Design review: a minibinder for a Hahella HTH merR-type domain-containing protein

Target sequence (possibly one domain of the protein): MAREIKIDVTYSFTLGELSDRAGVSPDFILELVDLGVLEPTRKDKVLIFESRSLARLQRARRLQRDLDVNLPGIAMCLDLLDEIKQLRWEIDNLRRLHKSEFEE

Starting binder: GPDIPNMSKKEQKQFLDGLIEKIREHDKATGAEKEGLKKYIQDTLKYAIDRAVDDDFNVKLNNLQINFERTFLA

Structure prediction before any mutation:
């Protein structure tokens, strides 16, 4: 029986599970939550993090490791990267609208 | 290794599809071949996860790593 390979699912993690998988302390994760970098939900008595939080945490850890940037600096970097992604999306949308209006 | 940070969306899909094929090969393999494929898959995923800058791509890489661990190695 062929085993399933799934890449488009959402995994959930507790604080401890996220800490273990990303190789960072729980305190590091909680500081990122305080800074608004990570936005977990509360389910009963625990914080629940999703797959995107793991990706952002891994990027935050790389910034700390490679650039020796403090946590407020990491938060600013991630905010700027988010804004760049949003602006690129808006540029792509404007290019599609422009092409549609003038395409013959 | 591959230039992970600068991959286009098409290149990202090709990279993931290639890893999926290697996981399928691992599932069918035995002995030394299986162990070599395991090492290749784990090393390639670790390399890519450490370098990916696109959050959507990194989510898919993490999901594939977790799926491999839970379904094929457990």
């Amino acid at each position: 029986m062929a085993r399933e390979i799934k890449i488009d699912v959402t995994y959930s993690f507790t604080l401890g599970e996220l800490s273990d998988r990303a190789g960072v302390s729980p305190d590091f994760i909680l500081e990122l939550v305080d800074l608004g970098v990570l936005e977990p939900t509360r389910k009963d008595k625990v914080l629940i993090f999703e797959s995107r939080s793991l990706a952002r945490l891994q990027r935050a850890r790389r910034l700390q490791r490679d650039l020796d940037v403090n946590l407020p600096g990491i938060a600013m970097c991630l905010d700027l990267l988010d804004e760049i992604k949003q602006l690129r999306w808006e540029i792509d949308n404007l290019r599609r609208l422009h092409k549609s209006e003038f395409e013959e | 290794g591959p230039d992970i940070p600068n991959m286009s969306k098409k290149e990202q899909k090709q990279f993931l599809d290639g890893l999926i094929e290697k996981i399928r090969e691992h599932d069918k393999a035995t002995g030394a071949e299986k162990e070599g494929l395991k090492k290749y898959i784990q090393d390639t995923l670790k390399y890519a996860i450490d370098r990916a800058v696109d959050d959507d791509f990194n989510v898919k890489l993490n999901n594939l790593q977790i799926n491999f661990e839970r379904t094929f190695l457990a």

No experiment stands behind the structures and binding outcomes described here; all are computed predictions.

Design 1. V53E mutates a loop residue of the binder that only grazes target R59 and R62. It yields a binder predicted to grip the target about as firmly as the starting design. E53 stays at the fringe of the same arginines without forming a salt bridge, and binder V59 picks up packing against target R52. An acid near basic residues probably gains little unless it actually pairs with them. The starting design remains the current lead.

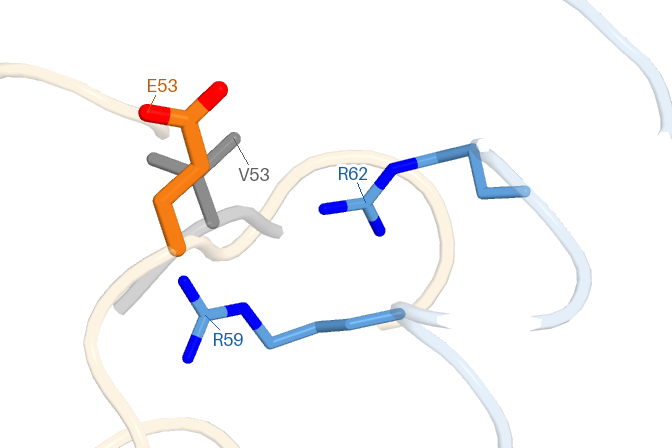
V53E beside target R59 and R62, with the old side chain in gray, the new one in orange and the target's residues in blue. Each close-up shows one of several predicted models, with close polar atoms joined by dashes; a bond that most other predictions lack is treated as absent in the text.

Design 2. A52L+V53I+F72L changes the binder's loop and the end of helix 3. The backbone of A52 hydrogen-bonds to target R62, V53 lies at the edge of the interface, and F72 packs against target R3 and I5. Swap in these mutations and the design ends up a weaker predicted binder, so they are dropped. I53 gains packing and a backbone hydrogen bond with target R59, but L52 loses the bond to R62 and L72 has no lasting contact. Binder N58 also lets go of target A55, and binder N67 of target I5 and K6. The losses plausibly outweigh the gains, though no single mutation can be blamed.

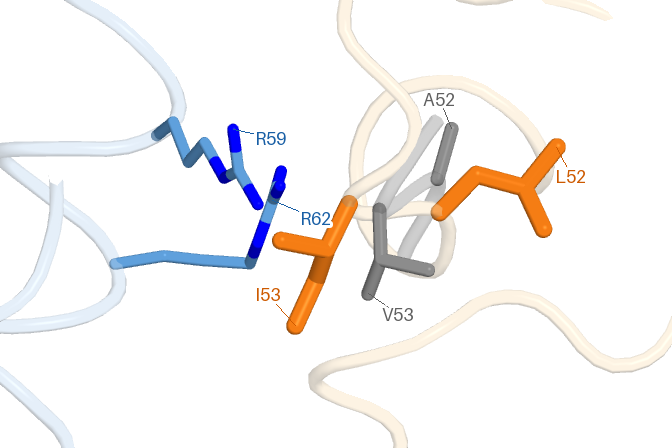
A52L and V53I with target R59 and R62.

Design 3. D50Y replaces a residue at the end of binder helix 2 whose backbone hydrogen-bonds to target R62. The model suggests that it leaves affinity lower than before, and the lead is unchanged. Y50 packs on R62 and hydrogen-bonds to target D66, but the backbone bonds from binder positions 50 and 52 to R62 disappear, as does the salt bridge from binder D56 to target R52. Backbone carbonyls at a helix end make good partners for arginine, and the bulky ring may disturb that arrangement.

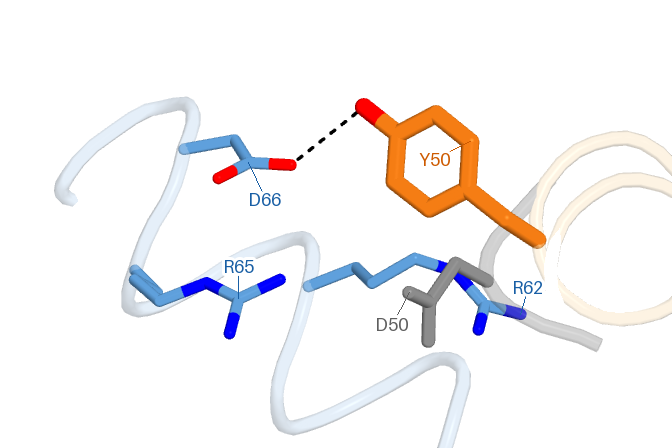
D50Y with target R62, R65 and D66.

Design 4. In D27E+I66F+F72G, the binder residues replaced are D27, which forms a salt bridge with target R3; I66, which packs against target Y11, F13 and R21; and F72, which rests on target R3 and I5. Applied to the lead, the mutations yield a far looser predicted binder and are discarded. No reliable pose emerges, so there are no new contacts to read. A ring at 66 could crowd the target's aromatics, while glycine at 72 removes a packing surface and tends to loosen a helix, but these explanations are untested here.

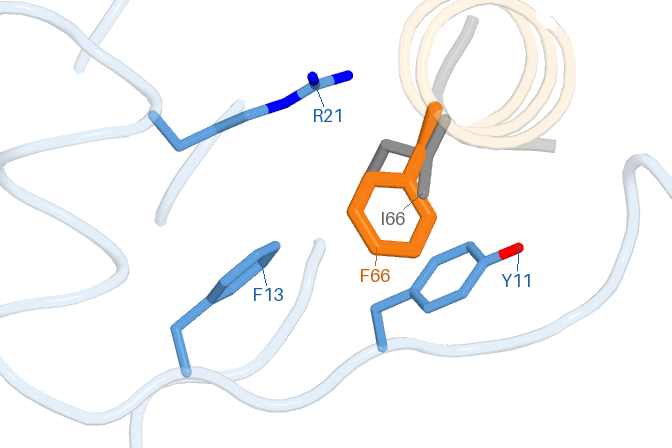
I66F with target Y11, F13 and R21.

Design 5. D55Q+N62M+N63W alters polar residues along binder helix 3. D55 forms salt bridges with target R52 and R59, although it also lies near the like-charged target D82. N62 packs on target L54 and hydrogen-bonds to target Q58. N63 hydrogen-bonds to the backbone of target I7 and V9 and packs against I7 and Y11. This variant is predicted to be a much worse binder than the current lead, which stays. The model cannot place it on the target with confidence. Removing a paired charge and exchanging small amides for larger, greasier side chains could each contribute.

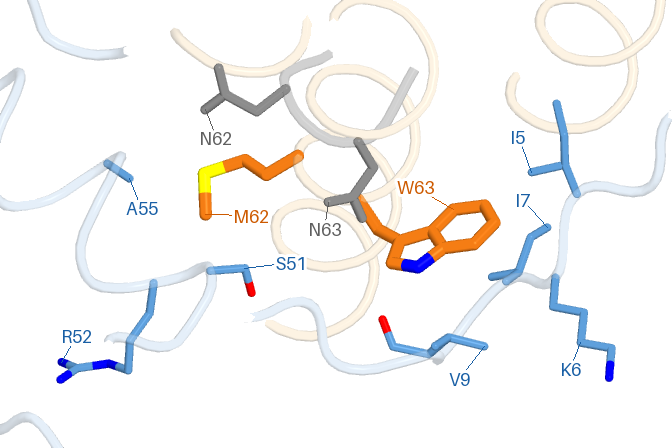
N63W and N62M with target I5, K6, I7, V9, S51, R52 and A55.

Design 6. R24L+E69Q+F72M replaces binder R24, which packs on target I5; E69, which forms a salt bridge with target R21; and F72, which lies against target R3 and I5. Checked in silico, it looks like a downgrade and is not kept. L24 still packs on I5, Q69 holds R21 through a neutral hydrogen bond, and M72 makes no consistent contact. Binder N67 trades its hold on target I5 and K6 for a hydrogen bond to R3. The lost charge pair and the missing ring are both reasonable suspects.

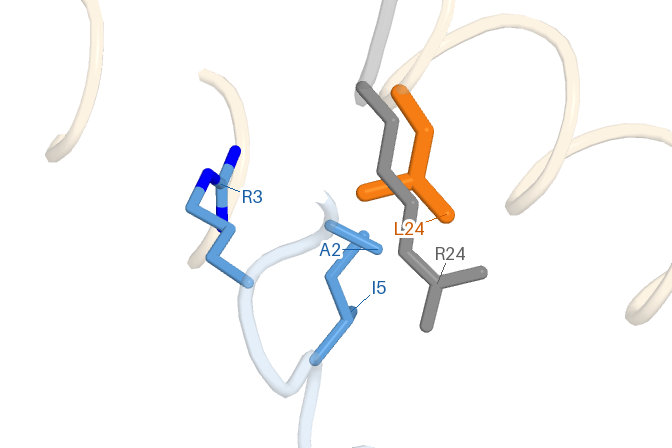
R24L with target A2, R3 and I5.

Design 7. A52G+D54F+D56E spans the binder's turn into helix 3, where the A52 backbone bonds to target R62, D54 brushes target K85, and D56 pairs with target R52. It yields a binder predicted to grip the target far less firmly than the current lead, and is set aside. The docked arrangement is too uncertain to interpret. Glycine may make the turn too flexible, and phenylalanine removes an acid facing a basic surface, but their effects cannot be separated from that of lengthening D56.

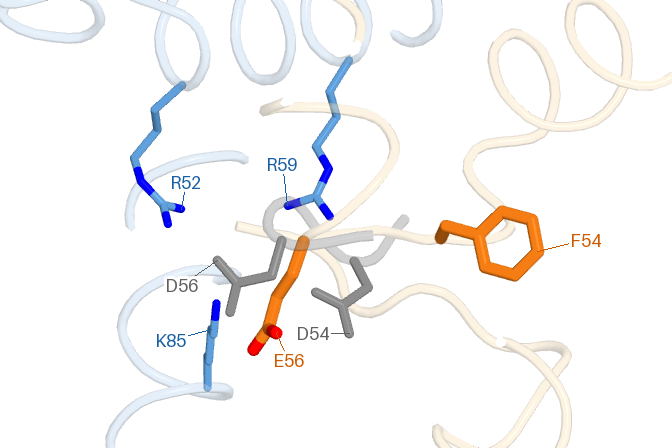
D56E and D54F with target R52, R59 and K85, the variant being laid onto the lead's pose.

Design 8. E69R reverses the charge of the binder residue that forms a salt bridge with target R21. Swap it in and the design ends up a much weaker predicted binder, with no dependable pose. The likely cause is that an attraction has become a repulsion between arginines. Design 6, with neutral glutamine here, fell less far despite its other mutations, which fits a preference for acid over neutral over basic. E69 stays.

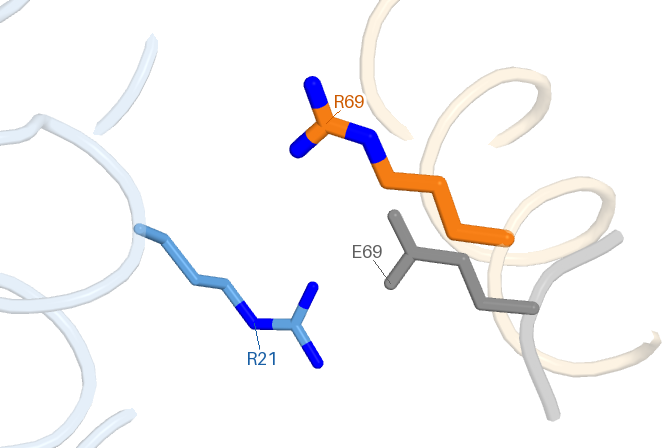
E69R with target R21.

Design 9. D17E lengthens an acidic side chain on binder helix 1 that has no regular contact with the target. The model suggests that affinity stays about where it was. E17 does not engage the target either, so a conservative change here probably has little to act on. The lead keeps D17.

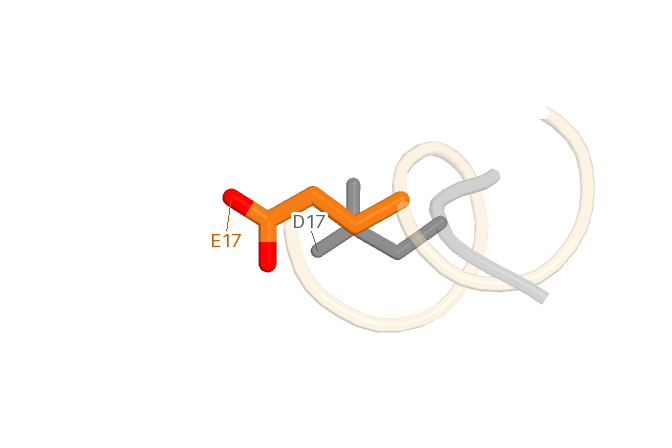
D17E, with no target residue near enough to be drawn.

Design 10. K60M replaces a lysine on binder helix 3 that lightly touches target I7 and D8. Applied to the lead, it yields a roughly equivalent predicted binder and is not adopted. M60 packs against I7, as suits a hydrophobic side chain, while the salt bridge from binder D56 to target R52 is lost. The changes may cancel, or neither may matter much.

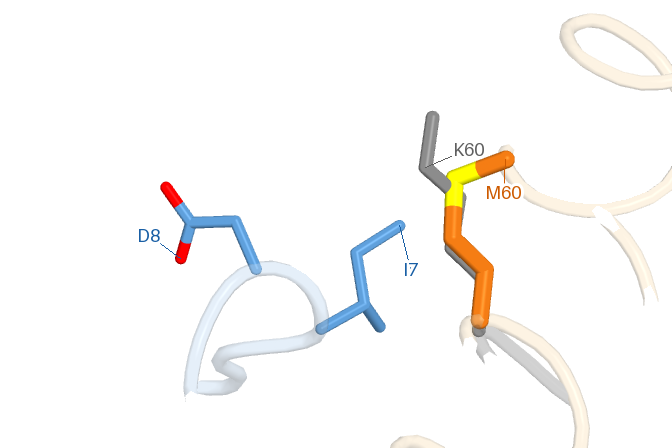
K60M with target I7 and D8.

Design 11. A52K+V59F+N63M changes binder A52, whose backbone bonds to target R62; V59, which packs on target S51; and N63, which bonds to the backbone of target I7 and V9. The variant is computed to be a far worse binder than the current lead and is dropped. It settles into no trustworthy pose. Lysine brings positive charge toward an arginine-rich patch, phenylalanine may be too large for the space at S51, and methionine cannot reproduce the amide's hydrogen bonds. Any of these could be responsible.

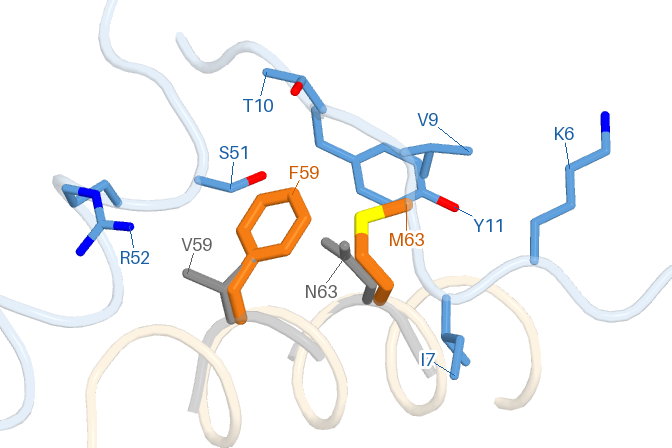
N63M and V59F with target K6, I7, V9, T10, Y11, S51 and R52, the variant being laid onto the lead's pose.

Design 12. N58L+N67S+T71D lies along binder helix 3. N58 packs on target A55, N67 packs on target I5 and bonds to the backbone of target K6, and T71 holds target R3 through packing and a backbone hydrogen bond. Checked in silico, the combination looks like a large upgrade, and it becomes the current lead. L58 packs against both A55 and target R59. S67 hydrogen-bonds to R3 through its backbone and also bonds to the backbone of target E4, while D71 has no stable contact. Among other binder residues, I23 and F68 now engage R3 and D55 packs on R59, although F72 leaves I5. Leucine probably suits the nonpolar surface formed by alanine and an arginine's stem, and the smaller serine may let the target's N-terminal stretch settle differently. The credit belongs to the set as a whole.

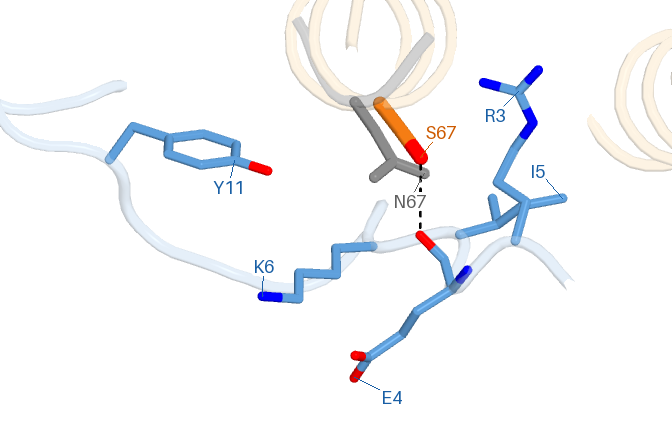
N67S with target R3, E4, I5, K6 and Y11.

Design 13. E25Q neutralizes a residue on binder helix 1 that makes no sustained contact with the target. It yields a binder predicted to hold on about as firmly as the current lead. Q25 is likewise out of contact, suggesting that this charge matters little to the interface. The mutation is not carried forward.

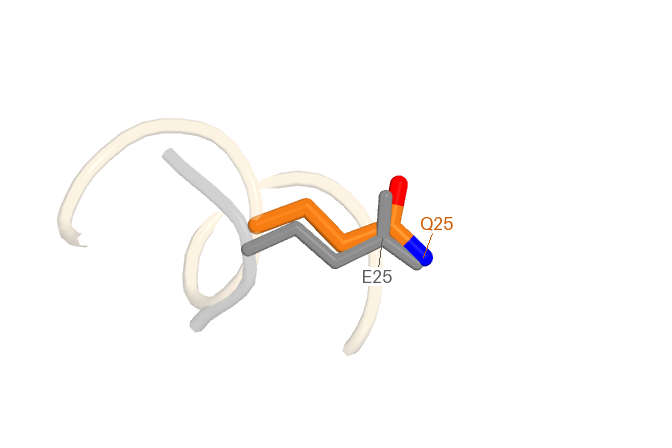
E25Q, with no target residue within drawing range.

Design 14. G36A adds a methyl group in binder helix 2, at a position that does not engage the target. Swap it in and the design is expected to bind much like the current lead, which is retained. A36 forms no steady contact either. Alanine generally favors a helix more than glycine does, but any such benefit does not show in the predicted binding.

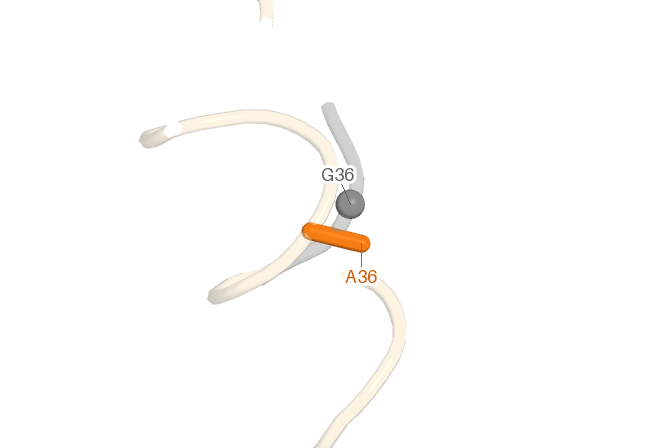
G36A, with no target residue close enough to appear.

Design 15. L58Q+N63T+Q65V replaces binder L58, which packs on target A55 and R59; N63, which bonds to the backbone of target I7 and V9; and Q65, which hydrogen-bonds to target R21. The model suggests that affinity ends up far lower than before, and the mutations are discarded. The new glutamine at 58 keeps A55 and bonds to target Q58, but loses the packing on R59. T63 still packs on target I7 and Y11 without the backbone bonds, and V65 scarcely reaches R21. Binder I66 also loses target F13 and R21, and binder R51 its backbone bond to target R62. Every replacement of N63 so far has accompanied a large predicted drop, which suggests that its amide matters, though it has never been mutated alone.

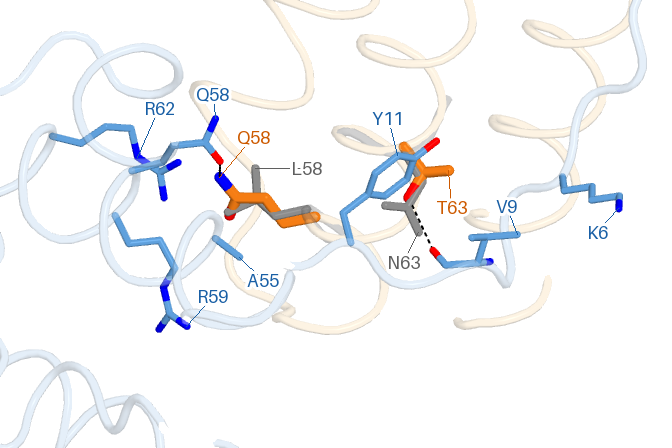
N63T and L58Q with target K6, V9, Y11, A55, Q58, R59 and R62.

Design 16. H26F changes a histidine on binder helix 1 that only skims target R3. Applied to the lead, it yields a tighter predicted binder and becomes the current lead. F26 itself has no persistent contact with the target. Instead, binder S67 now packs on target K6 and bonds to its backbone, and the backbone of binder D71 bonds to R3. Binder I23 and S67 give up contacts with R3, and binder L64 leaves target I7. These exchanges do not clearly explain the gain; the ring may act indirectly through the binder's own packing.

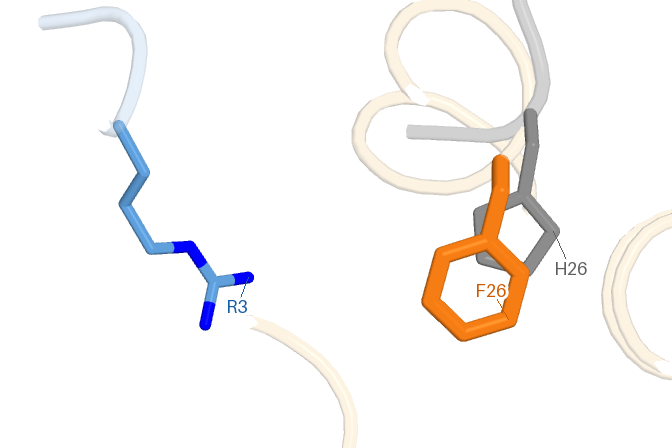
H26F with target R3.

Design 17. L16M+R24Q+V59A mutates binder residues that pack on target I7, I5 and S51, respectively. The variant is predicted to be a much worse binder than the current lead and is not kept. M16 loses steady contact, Q24 hardly touches I5, and A59 leaves S51 and merely grazes target A55. Binder K60 and S67 lose their packing on target I7 and K6, although binder S67 and R70 gain contacts with target Y11. Thinner packing at several sites is the likely cause, with each mutation's share unknown.

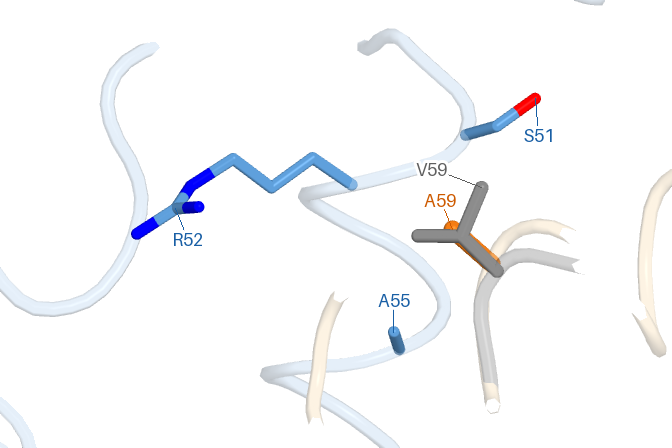
V59A with target S51, R52 and A55.

Design 18. F72E puts an acid in place of the binder ring that, in the current lead, packs against target R3, E4 and I5. Checked in silico, it looks like a downgrade, so F72 stays. E72 finds no lasting partner, even with R3 in the vicinity. Binder L16 loses target I7 and binder S67 loses target K6, while binder I23 and F68 regain R3 and binder L64 regains I7. This single mutation supports a packing role for the ring, in keeping with the poorer predictions for the combinations that put leucine, glycine or methionine here.

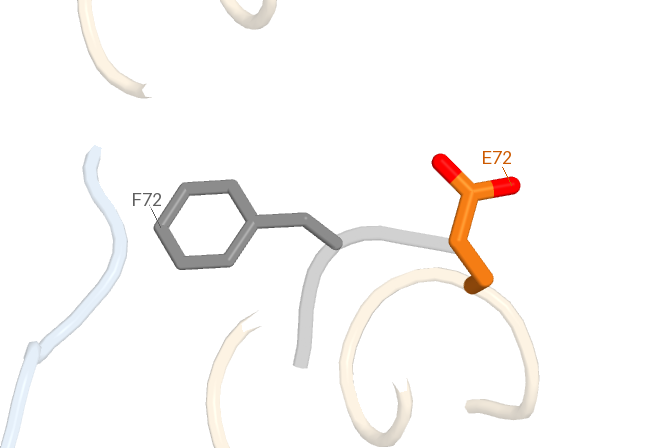
F72E, with the earlier binder laid onto the new pose and no target residue near enough to be drawn.

The best design overall is design 16, which carries H26F+N58L+N67S+T71D. It is predicted to bind far better than the starting design, and its interface is modelled with confidence.

Final binder: GPDIPNMSKKEQKQFLDGLIEKIREFDKATGAEKEGLKKYIQDTLKYAIDRAVDDDFLVKLNNLQISFERDFLA

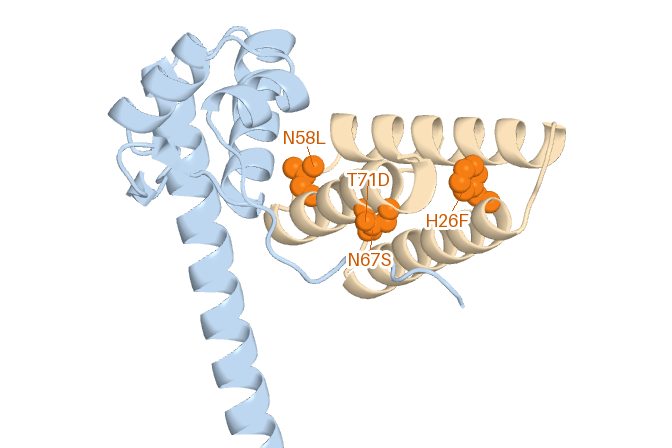
The whole final complex, with the target in pale blue, the binder in pale orange and the side chains that differ from the start as orange spheres.

Against this target, the predictions favor a binder that covers the N-terminal stretch from R3 to F13 while meeting the basic helical surface with acids and backbone hydrogen bonds. Binder helix 3 carries most of the interface. Along the N-terminal stretch, the favored residues are an asparagine at binder position 63 to bond with the backbone of target I7 and V9, an isoleucine at 66 against target Y11 and F13, and a phenylalanine at 72 over target R3 to I5. Binder L16, I20, I23 and R24 add packing on target I5 and I7, and binder D27 pairs with target R3.

On the helical surface, the predictions favor acids at binder 54 to 56, facing target R52, R56, R59 and K85, and an acid at 69 for target R21. They also favor leucine at 58 over target A55 and R59, valine at 59 against target S51, amides at 62 and 65 for target Q58 and R21, and an undisturbed backbone from 49 to 53 to receive target R62 and R59. S67 and D71 are best kept with L58, since their benefit was computed together, and F26 helps without steadily touching the target.

The clearest things to avoid, each supported by a single mutation, are a positive charge at binder 69, a tyrosine at 50 and an acid in place of the ring at 72. Replacing A52 or N63, or resizing V59, also fares poorly in the predictions, though only in combinations. The single substitutions tried at binder 17, 25, 36, 53 and 60 make little predicted difference.